# Tuning an antibody against glucose-inhibited division protein B

The starting design is an antibody Fv, a pair of heavy and light variable domains, set against glucose-inhibited division protein B from Thioalkalivibrio.

Starting design: VH: QVQLVQSGAEVKKPGASVKVSCKAFGYTFTSYFIHWVRQAPGQGLEWVGWIRPHNGETNYAQKFQGRVTMTRDTSISTAYMELSRLRSDDTAVYYCARESPFIDNFDIWGQGTMVTVSS VL: DIQMTQSPSSVSASVGDRVTIACRASESIGEALNWYQQRPGKAPQLLIYAAKSLQSGVPSRFSGSGSGTDFTLTINSLQPEDFATYYCQQYRSDNLTFGGGTKLEIK

Target sequence: MQAERIRHAGPALAGALLGLVLMACGGETTAPVTLDQLSSSAAEFDGEMVEVTGRVQSFDDPRHYWIEDHPRNRVAISPDAAVADRVGEEVRLVGRFSYDPESGRSLEVNAEATAAANASH

Predicted complex (target, then binder):
């Protein structure tokens, strides 16, 4: 069931971003997604700004952080500072999602957008 | 080099149990899930379950629930699968395979362990 | 459980041929699909993951396509080493399932 599919933008089309940035306040809107959607449709969401909720987990060797809702629905989080003091907590994050075939799914957290999203809830 | 090495072939009678081992080399054992997949002679692949080595959490296919137990010993980087109350249709090659939970694929497989169940 | 149906169950082809193998899921799985190759007497090997992504070291004559319920593995310009059995596998659910396999035989 994927009724809330987010439109995928091509990585090379700065021209489309140019038109969106100049014309509409909702042109680069962030849409809520689930970790399950990011796992099952990773390539579709590659490069997109997303809002996602999950529980913060960590491992020390090497030190890294991720969010999950299931042991296999993981998205790595950067920078560490976005989540390092919230291990074990359920968090709502906003950031740019990436899927790399060698290293997997990741989210670069946008601190301002995350704060704004959490303030509206 | 990254590899998974499994224990040798087993011959069992109906009603017995078998325990297959899968030893990991060349990577951090606790960072990857271990899956077990079996293949009866001349048949396709059938998923049995997974284990999360760092904490021992498991998930089993419904067909095997109540008969399979997956464990690990992190001090020797080894995963185990035990199947109880064996019957002839459990005759198969049993594979272990690793999976990164950030990617969801089985990139490294063990060589397989033949388990034969016959009276 | 999500059922994965492969077709055909077997195919005979010659070196140099283009071969297409289909895999259908009983419900939408997005792009959560892997393809494996298994040579006789060997463990399976990953070819394609996330429906379309080639695993490192896999020749470019292999390609994957599809999303949702219908997926295709294509082998362009078949080589002697490609005669094997091919399996699709979904990971959309935590109860993983494989297709029944497609055996590719030399004509």

Residues are numbered sequentially along each chain, not by an antibody scheme. CDR-H3, the third heavy-chain binding loop, lays heavy F102 against target W66, R74, V75, A76 and G104. Heavy F33 and W50 meet the target loop carrying P71 and R72, and heavy E99 forms a salt bridge with that arginine. The light chain reaches target D36, S40, H70, Y99 and P101.

All structures here, and all verdicts on whether a mutation helps, harms or leaves binding alone, are computed rather than measured.

## Light G30I

Q: What happens when this CDR-L1 glycine gains a branched side chain?

A: Light G30I is predicted to leave binding about the same. The glycine only grazes target S40 and S41. Isoleucine rests against target S40, but light A32 loses its backbone hydrogen bond to that residue, so gain and loss may cancel. The starting design remains the current lead.

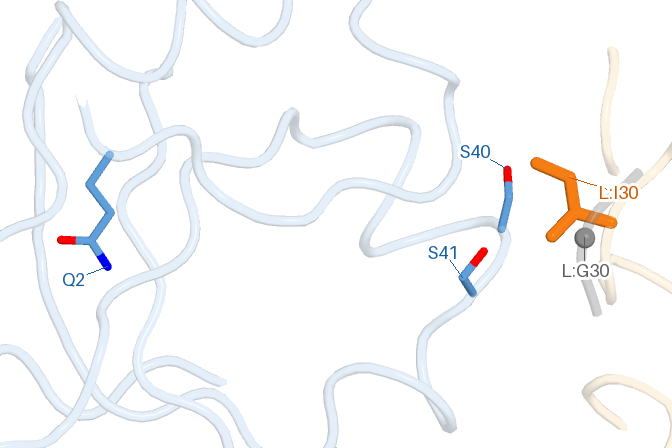
Light G30I near target S40 and S41, with the old residue in gray, the new in orange and target residues in blue. Throughout, dashed lines are the polar contacts of just the one model drawn; a bond that most other predictions lack is treated as absent in the text.

## Heavy H54D

Q: How does aspartate compare with histidine in CDR-H2?

A: Heavy H54D is predicted to bind far better and becomes the current lead. The histidine has no steady target contact, while aspartate brushes target F59 and R74. Heavy W50 loses target P71, and heavy R52 loses its salt bridge to target E68. These contacts hardly explain so large a gain. Possibly the negative charge eases repulsion between heavy R52 and target R74.

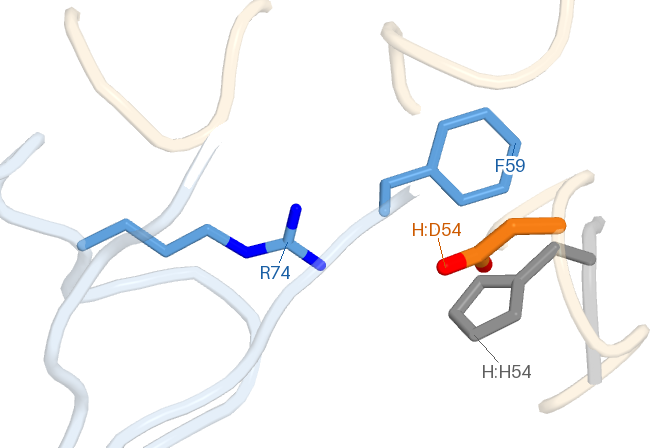
Heavy H54D beside target F59 and R74.

## Heavy P101I

Q: What if the proline in CDR-H3 becomes isoleucine?

A: Heavy P101I is expected to be a weaker binder than the current lead. Proline lies against target R72 and R74, and its backbone hydrogen-bonds to target R105. Isoleucine keeps target R74 and reaches F59 and W66, but gives up the rest. Heavy F102 also loses a hydrogen bond to target R105, suggesting that the rigid proline ring helps position the loop.

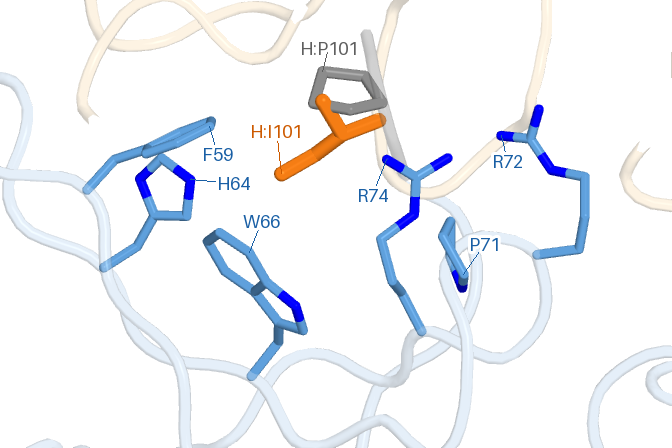
Heavy P101I among target F59, W66, R72 and R74.

## Heavy F102M

Q: How does flexible methionine fare in place of this CDR-H3 ring?

A: Heavy F102M is predicted to weaken binding greatly. Methionine still meets target W66, R74 and A76, adds G104 and keeps the backbone pairing with R105. However, contact with target V75 and a further hydrogen bond to R105 disappear. A flat aromatic ring probably fits better beside tryptophan and arginine.

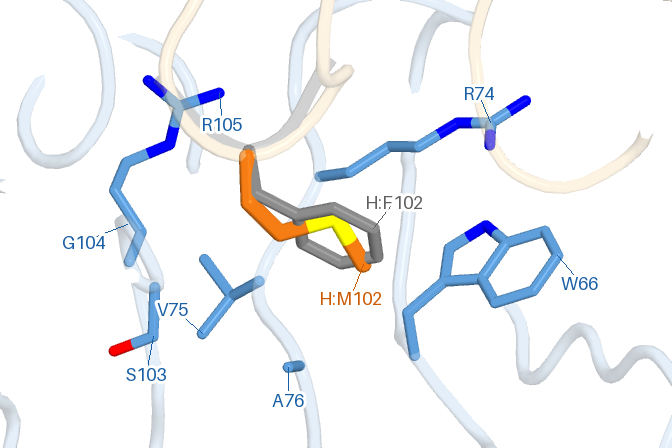
Heavy F102M with target W66, R74, V75, A76 and R105.

## Light D94W

Q: What does tryptophan do in place of this CDR-L3 aspartate?

A: With light D94W, the variant is predicted to bind far worse. In the current lead, aspartate touches and hydrogen-bonds to target H70 and forms a salt bridge with R72. Tryptophan covers target H70, P71 and R72 and hydrogen-bonds to their stretch of backbone, but the charge pair is gone and the pose shifts. Broader contact apparently cannot compensate.

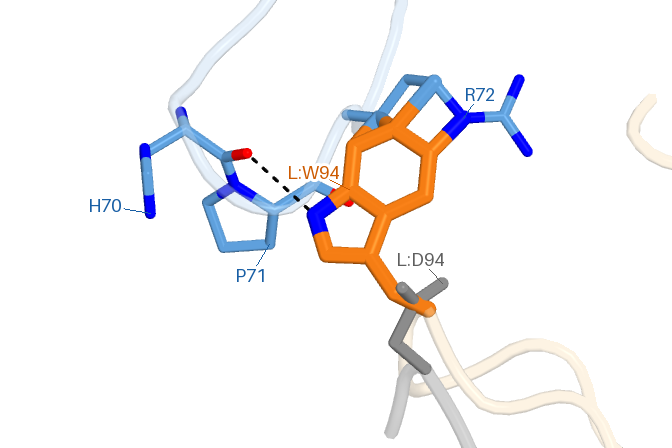
Light D94W against target H70, P71 and R72.

## Light D94L

Q: And leucine, a smaller hydrophobic residue, at the same position?

A: Light D94L is predicted to weaken binding. Leucine leans on target P71 and R72, but can supply neither the hydrogen bond to H70 nor the salt bridge. Heavy R52 regains its bridge to target E68, which does not appear to make up the difference.

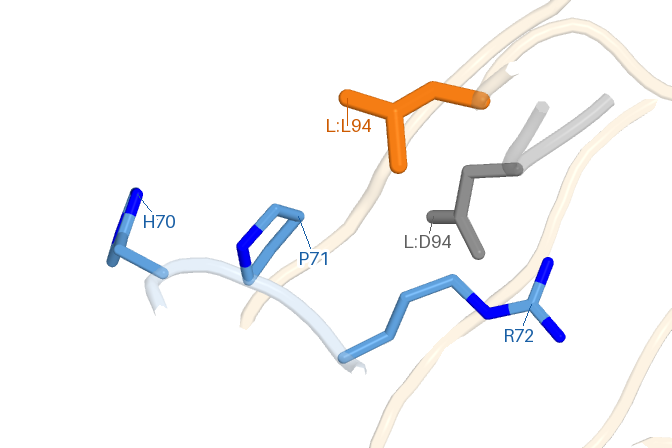
Light D94L beside target H70, P71 and R72.

## Light D94Y

Q: What about tyrosine, which combines a ring with a hydroxyl?

A: Light D94Y is expected to be a much weaker binder. Tyrosine contacts target P71 and R72 without reproducing the aspartate's polar interactions. All three replacements remove the negative charge and also cost heavy P101 its contact with target R72. The aspartate, which stays, may help hold that arginine in place.

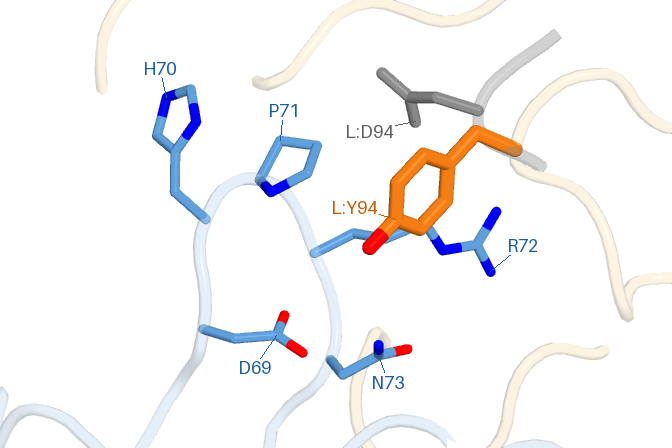
Light D94Y along the target stretch from D69 to N73.

## Heavy F33P + light L96I

Q: What follows from a proline in CDR-H1 together with an isoleucine in CDR-L3?

A: Heavy F33P + light L96I is predicted to bind far worse. Beforehand, heavy F33 sits against target P71 and R72, while light L96 just skims that arginine. The variant cannot be placed reliably, so its contacts are unknown. Losing the ring and constraining the backbone is a plausible cause, but neither mutation is tested alone.

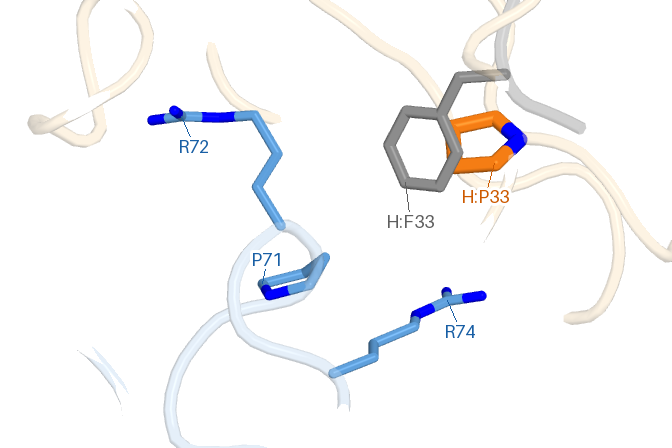
Heavy F33P with target P71, R72 and R74.

## Heavy I103L + light Y49M

Q: What comes of pairing a leucine in CDR-H3 with a methionine in the light framework?

A: Heavy I103L + light Y49M is predicted to strengthen binding, and both join heavy H54D in the current lead. Isoleucine meets only target S103 and G104, whereas leucine also reaches Y99, P101 and E102. Light M49 keeps the tyrosine's contact with target P101 but drops Y99. Leucine branches farther from the backbone and may follow this surface better, though the gain belongs to the pair.

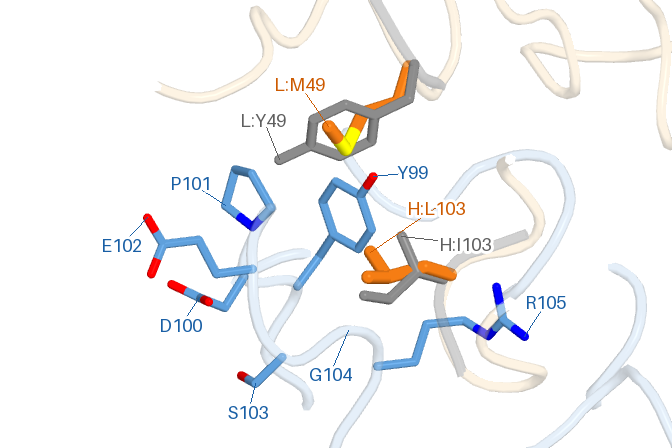
Heavy I103L + light Y49M near target Y99 through R105, with the old binder laid onto the new pose.

## Heavy E99V

Q: What if valine replaces the glutamate in CDR-H3?

A: Heavy E99V is expected to make a weaker binder. Glutamate forms a salt bridge with target R72, while valine finds no steady partner. The antibody shifts, and heavy F33 and W50 both lose that arginine too. The charge pair seems to anchor the surrounding aromatic contacts.

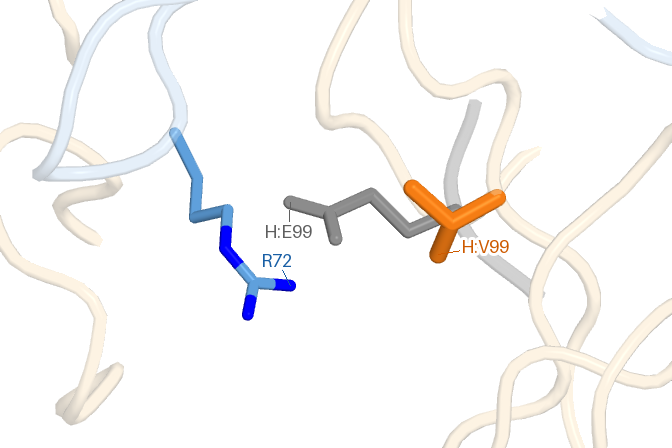
Heavy E99V next to target R72.

## Heavy F33Y

Q: What is the effect of adding a hydroxyl to this CDR-H1 ring?

A: Heavy F33Y is predicted to bind worse. The ring leaves target P71 and R72 for F59 as the pose changes, and heavy R52 and P101 also lose contacts with the target's P71–R72 loop. The longer, more polar side chain may not fit where phenylalanine does.

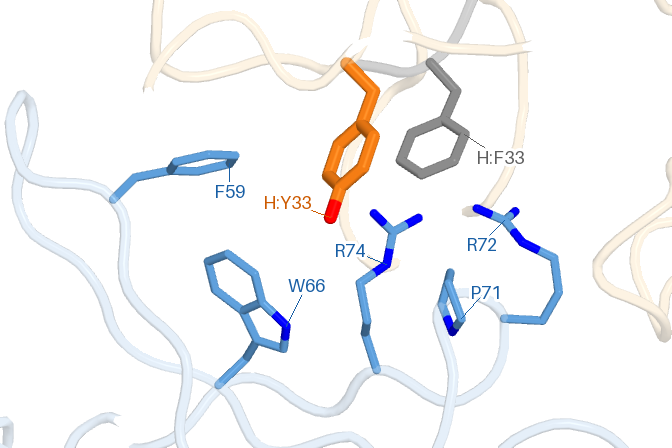
Heavy F33Y among target F59, P71 and R72.

## Heavy D104N

Q: What happens when this CDR-H3 aspartate becomes a neutral amide?

A: Heavy D104N is expected to be a stronger binder and is carried into the current lead. Aspartate forms a salt bridge with target R105. Asparagine holds that residue through a hydrogen bond and also bonds to the backbone of target R72. An amide can donate as well as accept hydrogen bonds, which probably lets it link these parts of the target.

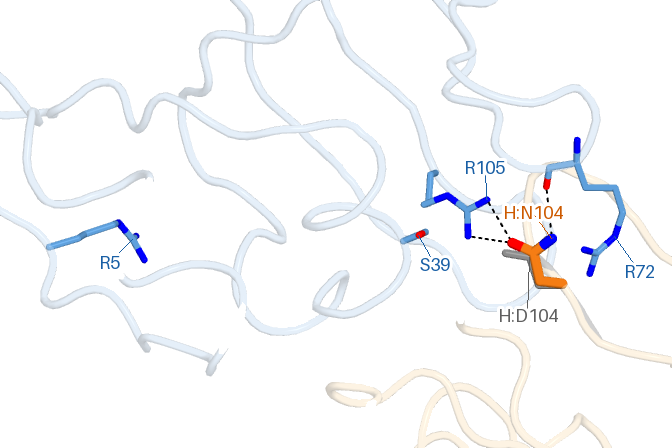
Heavy D104N with target R72 and R105.

## Heavy N104E

Q: How does a longer, acidic side chain compare with that asparagine?

A: Heavy N104E is predicted to weaken binding sharply. Glutamate restores the salt bridge to target R105 but loses the bond to the R72 backbone. The antibody moves, taking heavy F33 and R52 off target P71. With both acids trailing asparagine, hydrogen-bond geometry appears to matter more here than charge.

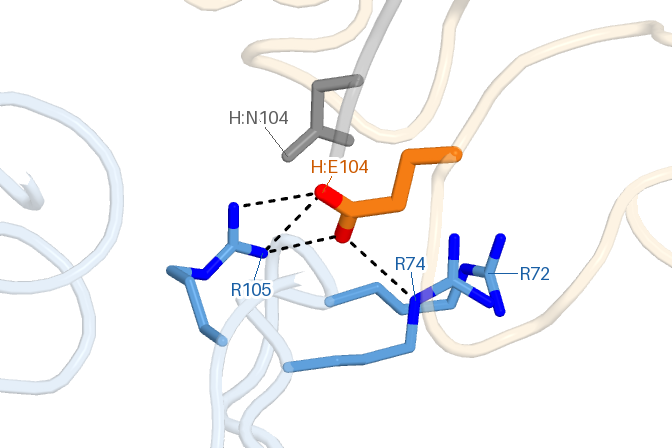
Heavy N104E near target R72, R74 and R105.

## Light Q55R

Q: What does a positive charge in CDR-L2 do?

A: Light Q55R leaves predicted binding essentially unchanged. Neither glutamine nor arginine makes lasting contact with the target, which likely explains the indifference. The current lead keeps glutamine.

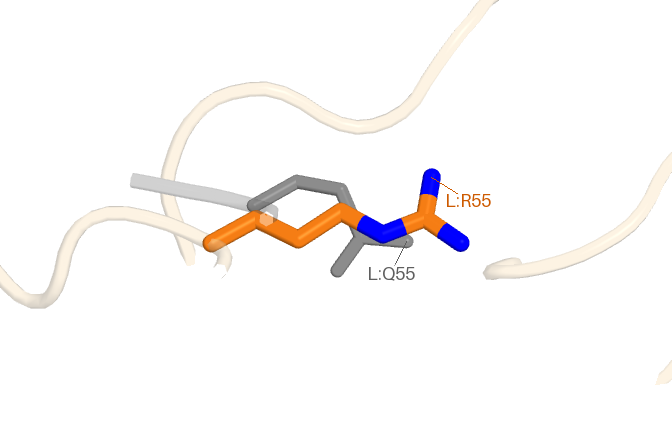
Light Q55R, with no target residue close enough to draw.

## Heavy P101I in a changed loop

Q: How does this mutation fare now that heavy L103 and N104 are present?

A: This time heavy P101I is predicted to bind far worse. In the current lead, proline touches target R72 and R74, and its backbone hydrogen-bonds to R105 and to the backbone of R74. Isoleucine merely rests against target R74. The proline now supports more hydrogen bonding than before, so there may be more to lose.

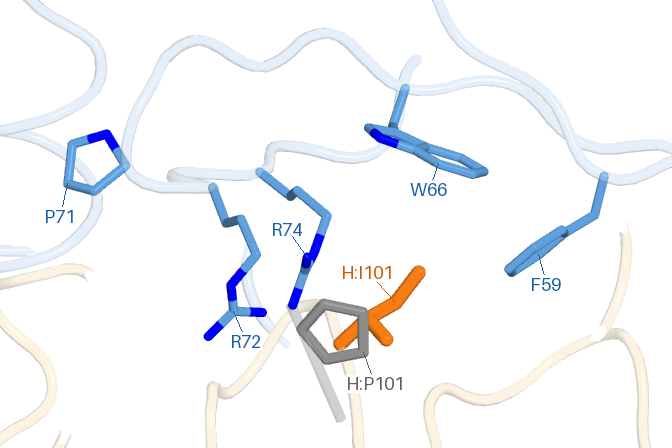
Heavy P101I with target F59, W66, R72 and R74.

## Light R92K

Q: What if lysine takes the place of arginine in CDR-L3?

A: Light R92K is expected to bind about equally well. Either residue forms a salt bridge with D36 in a target helix, suggesting that the charge matters more than the group carrying it. Arginine is retained.

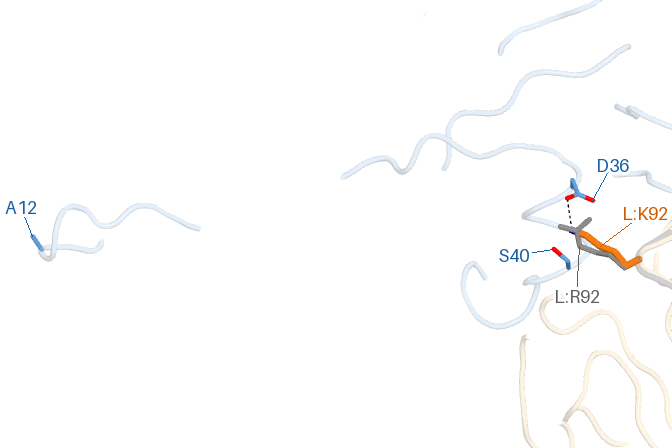
Light R92K near target A12, D36 and S40.

## Heavy R52S

Q: What happens when this CDR-H2 arginine shrinks to serine?

A: Predicted binding holds roughly steady with heavy R52S. Arginine touches target P71 but also sits near the positive charge of target R74. Serine has no steady contact, so a useful interaction and a repulsion may vanish together. The current lead is unchanged.

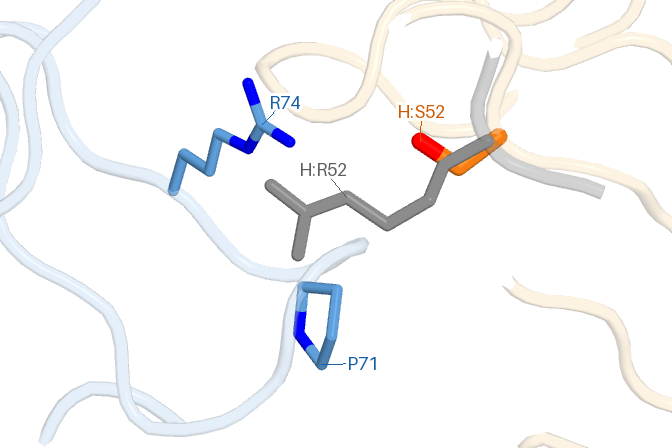
Heavy R52S beside target P71 and R74.

## The resulting design

The best design overall carries heavy H54D + I103L + D104N and light Y49M. It is predicted to bind far better than the start, and its interface is modelled with confidence.

Final design: VH: QVQLVQSGAEVKKPGASVKVSCKAFGYTFTSYFIHWVRQAPGQGLEWVGWIRPDNGETNYAQKFQGRVTMTRDTSISTAYMELSRLRSDDTAVYYCARESPFLNNFDIWGQGTMVTVSS VL: DIQMTQSPSSVSASVGDRVTIACRASESIGEALNWYQQRPGKAPQLLIMAAKSLQSGVPSRFSGSGSGTDFTLTINSLQPEDFATYYCQQYRSDNLTFGGGTKLEIK

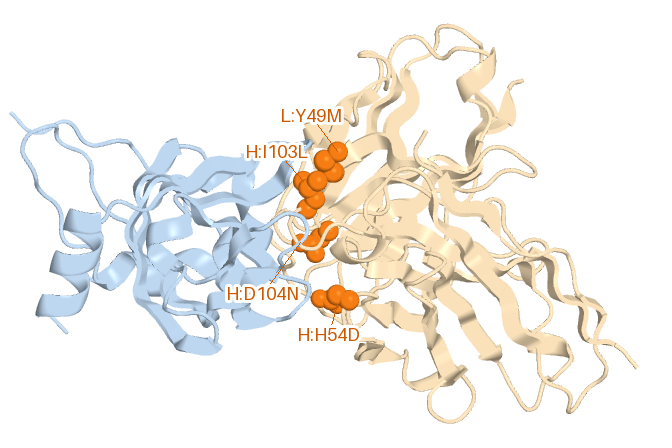
The whole final complex, with the target in pale blue, the binder in pale orange and the side chains that differ from the start as orange spheres.

## What this target wants from a binder

The predictions favor a binder that surrounds target R72 and fits CDR-H3 against target W66, R74 and R105. In that loop they prefer a rigid proline at heavy 101, an aromatic phenylalanine at heavy 102 and a short, neutral amide at heavy 104. Around target R72, they favor acids at heavy 99 and light 94, with phenylalanine at heavy 33.

Aspartate is strongly preferred to histidine at heavy 54, near target R74. Heavy L103 and light M49 are favored as a pair beside the target loop containing P101. Light 92 accepts arginine or lysine opposite target D36, while light 30, light 55 and heavy 52 tolerate the replacements tried.

The predictions argue against trading the acids around target R72 for hydrophobic or aromatic residues, replacing heavy F33, P101 or F102, or putting an acid at heavy 104 simply because an arginine lies nearby. New contacts are generally a poor bargain in these models when they loosen the hold on target P71 and R72 or cost backbone hydrogen bonds along CDR-H3.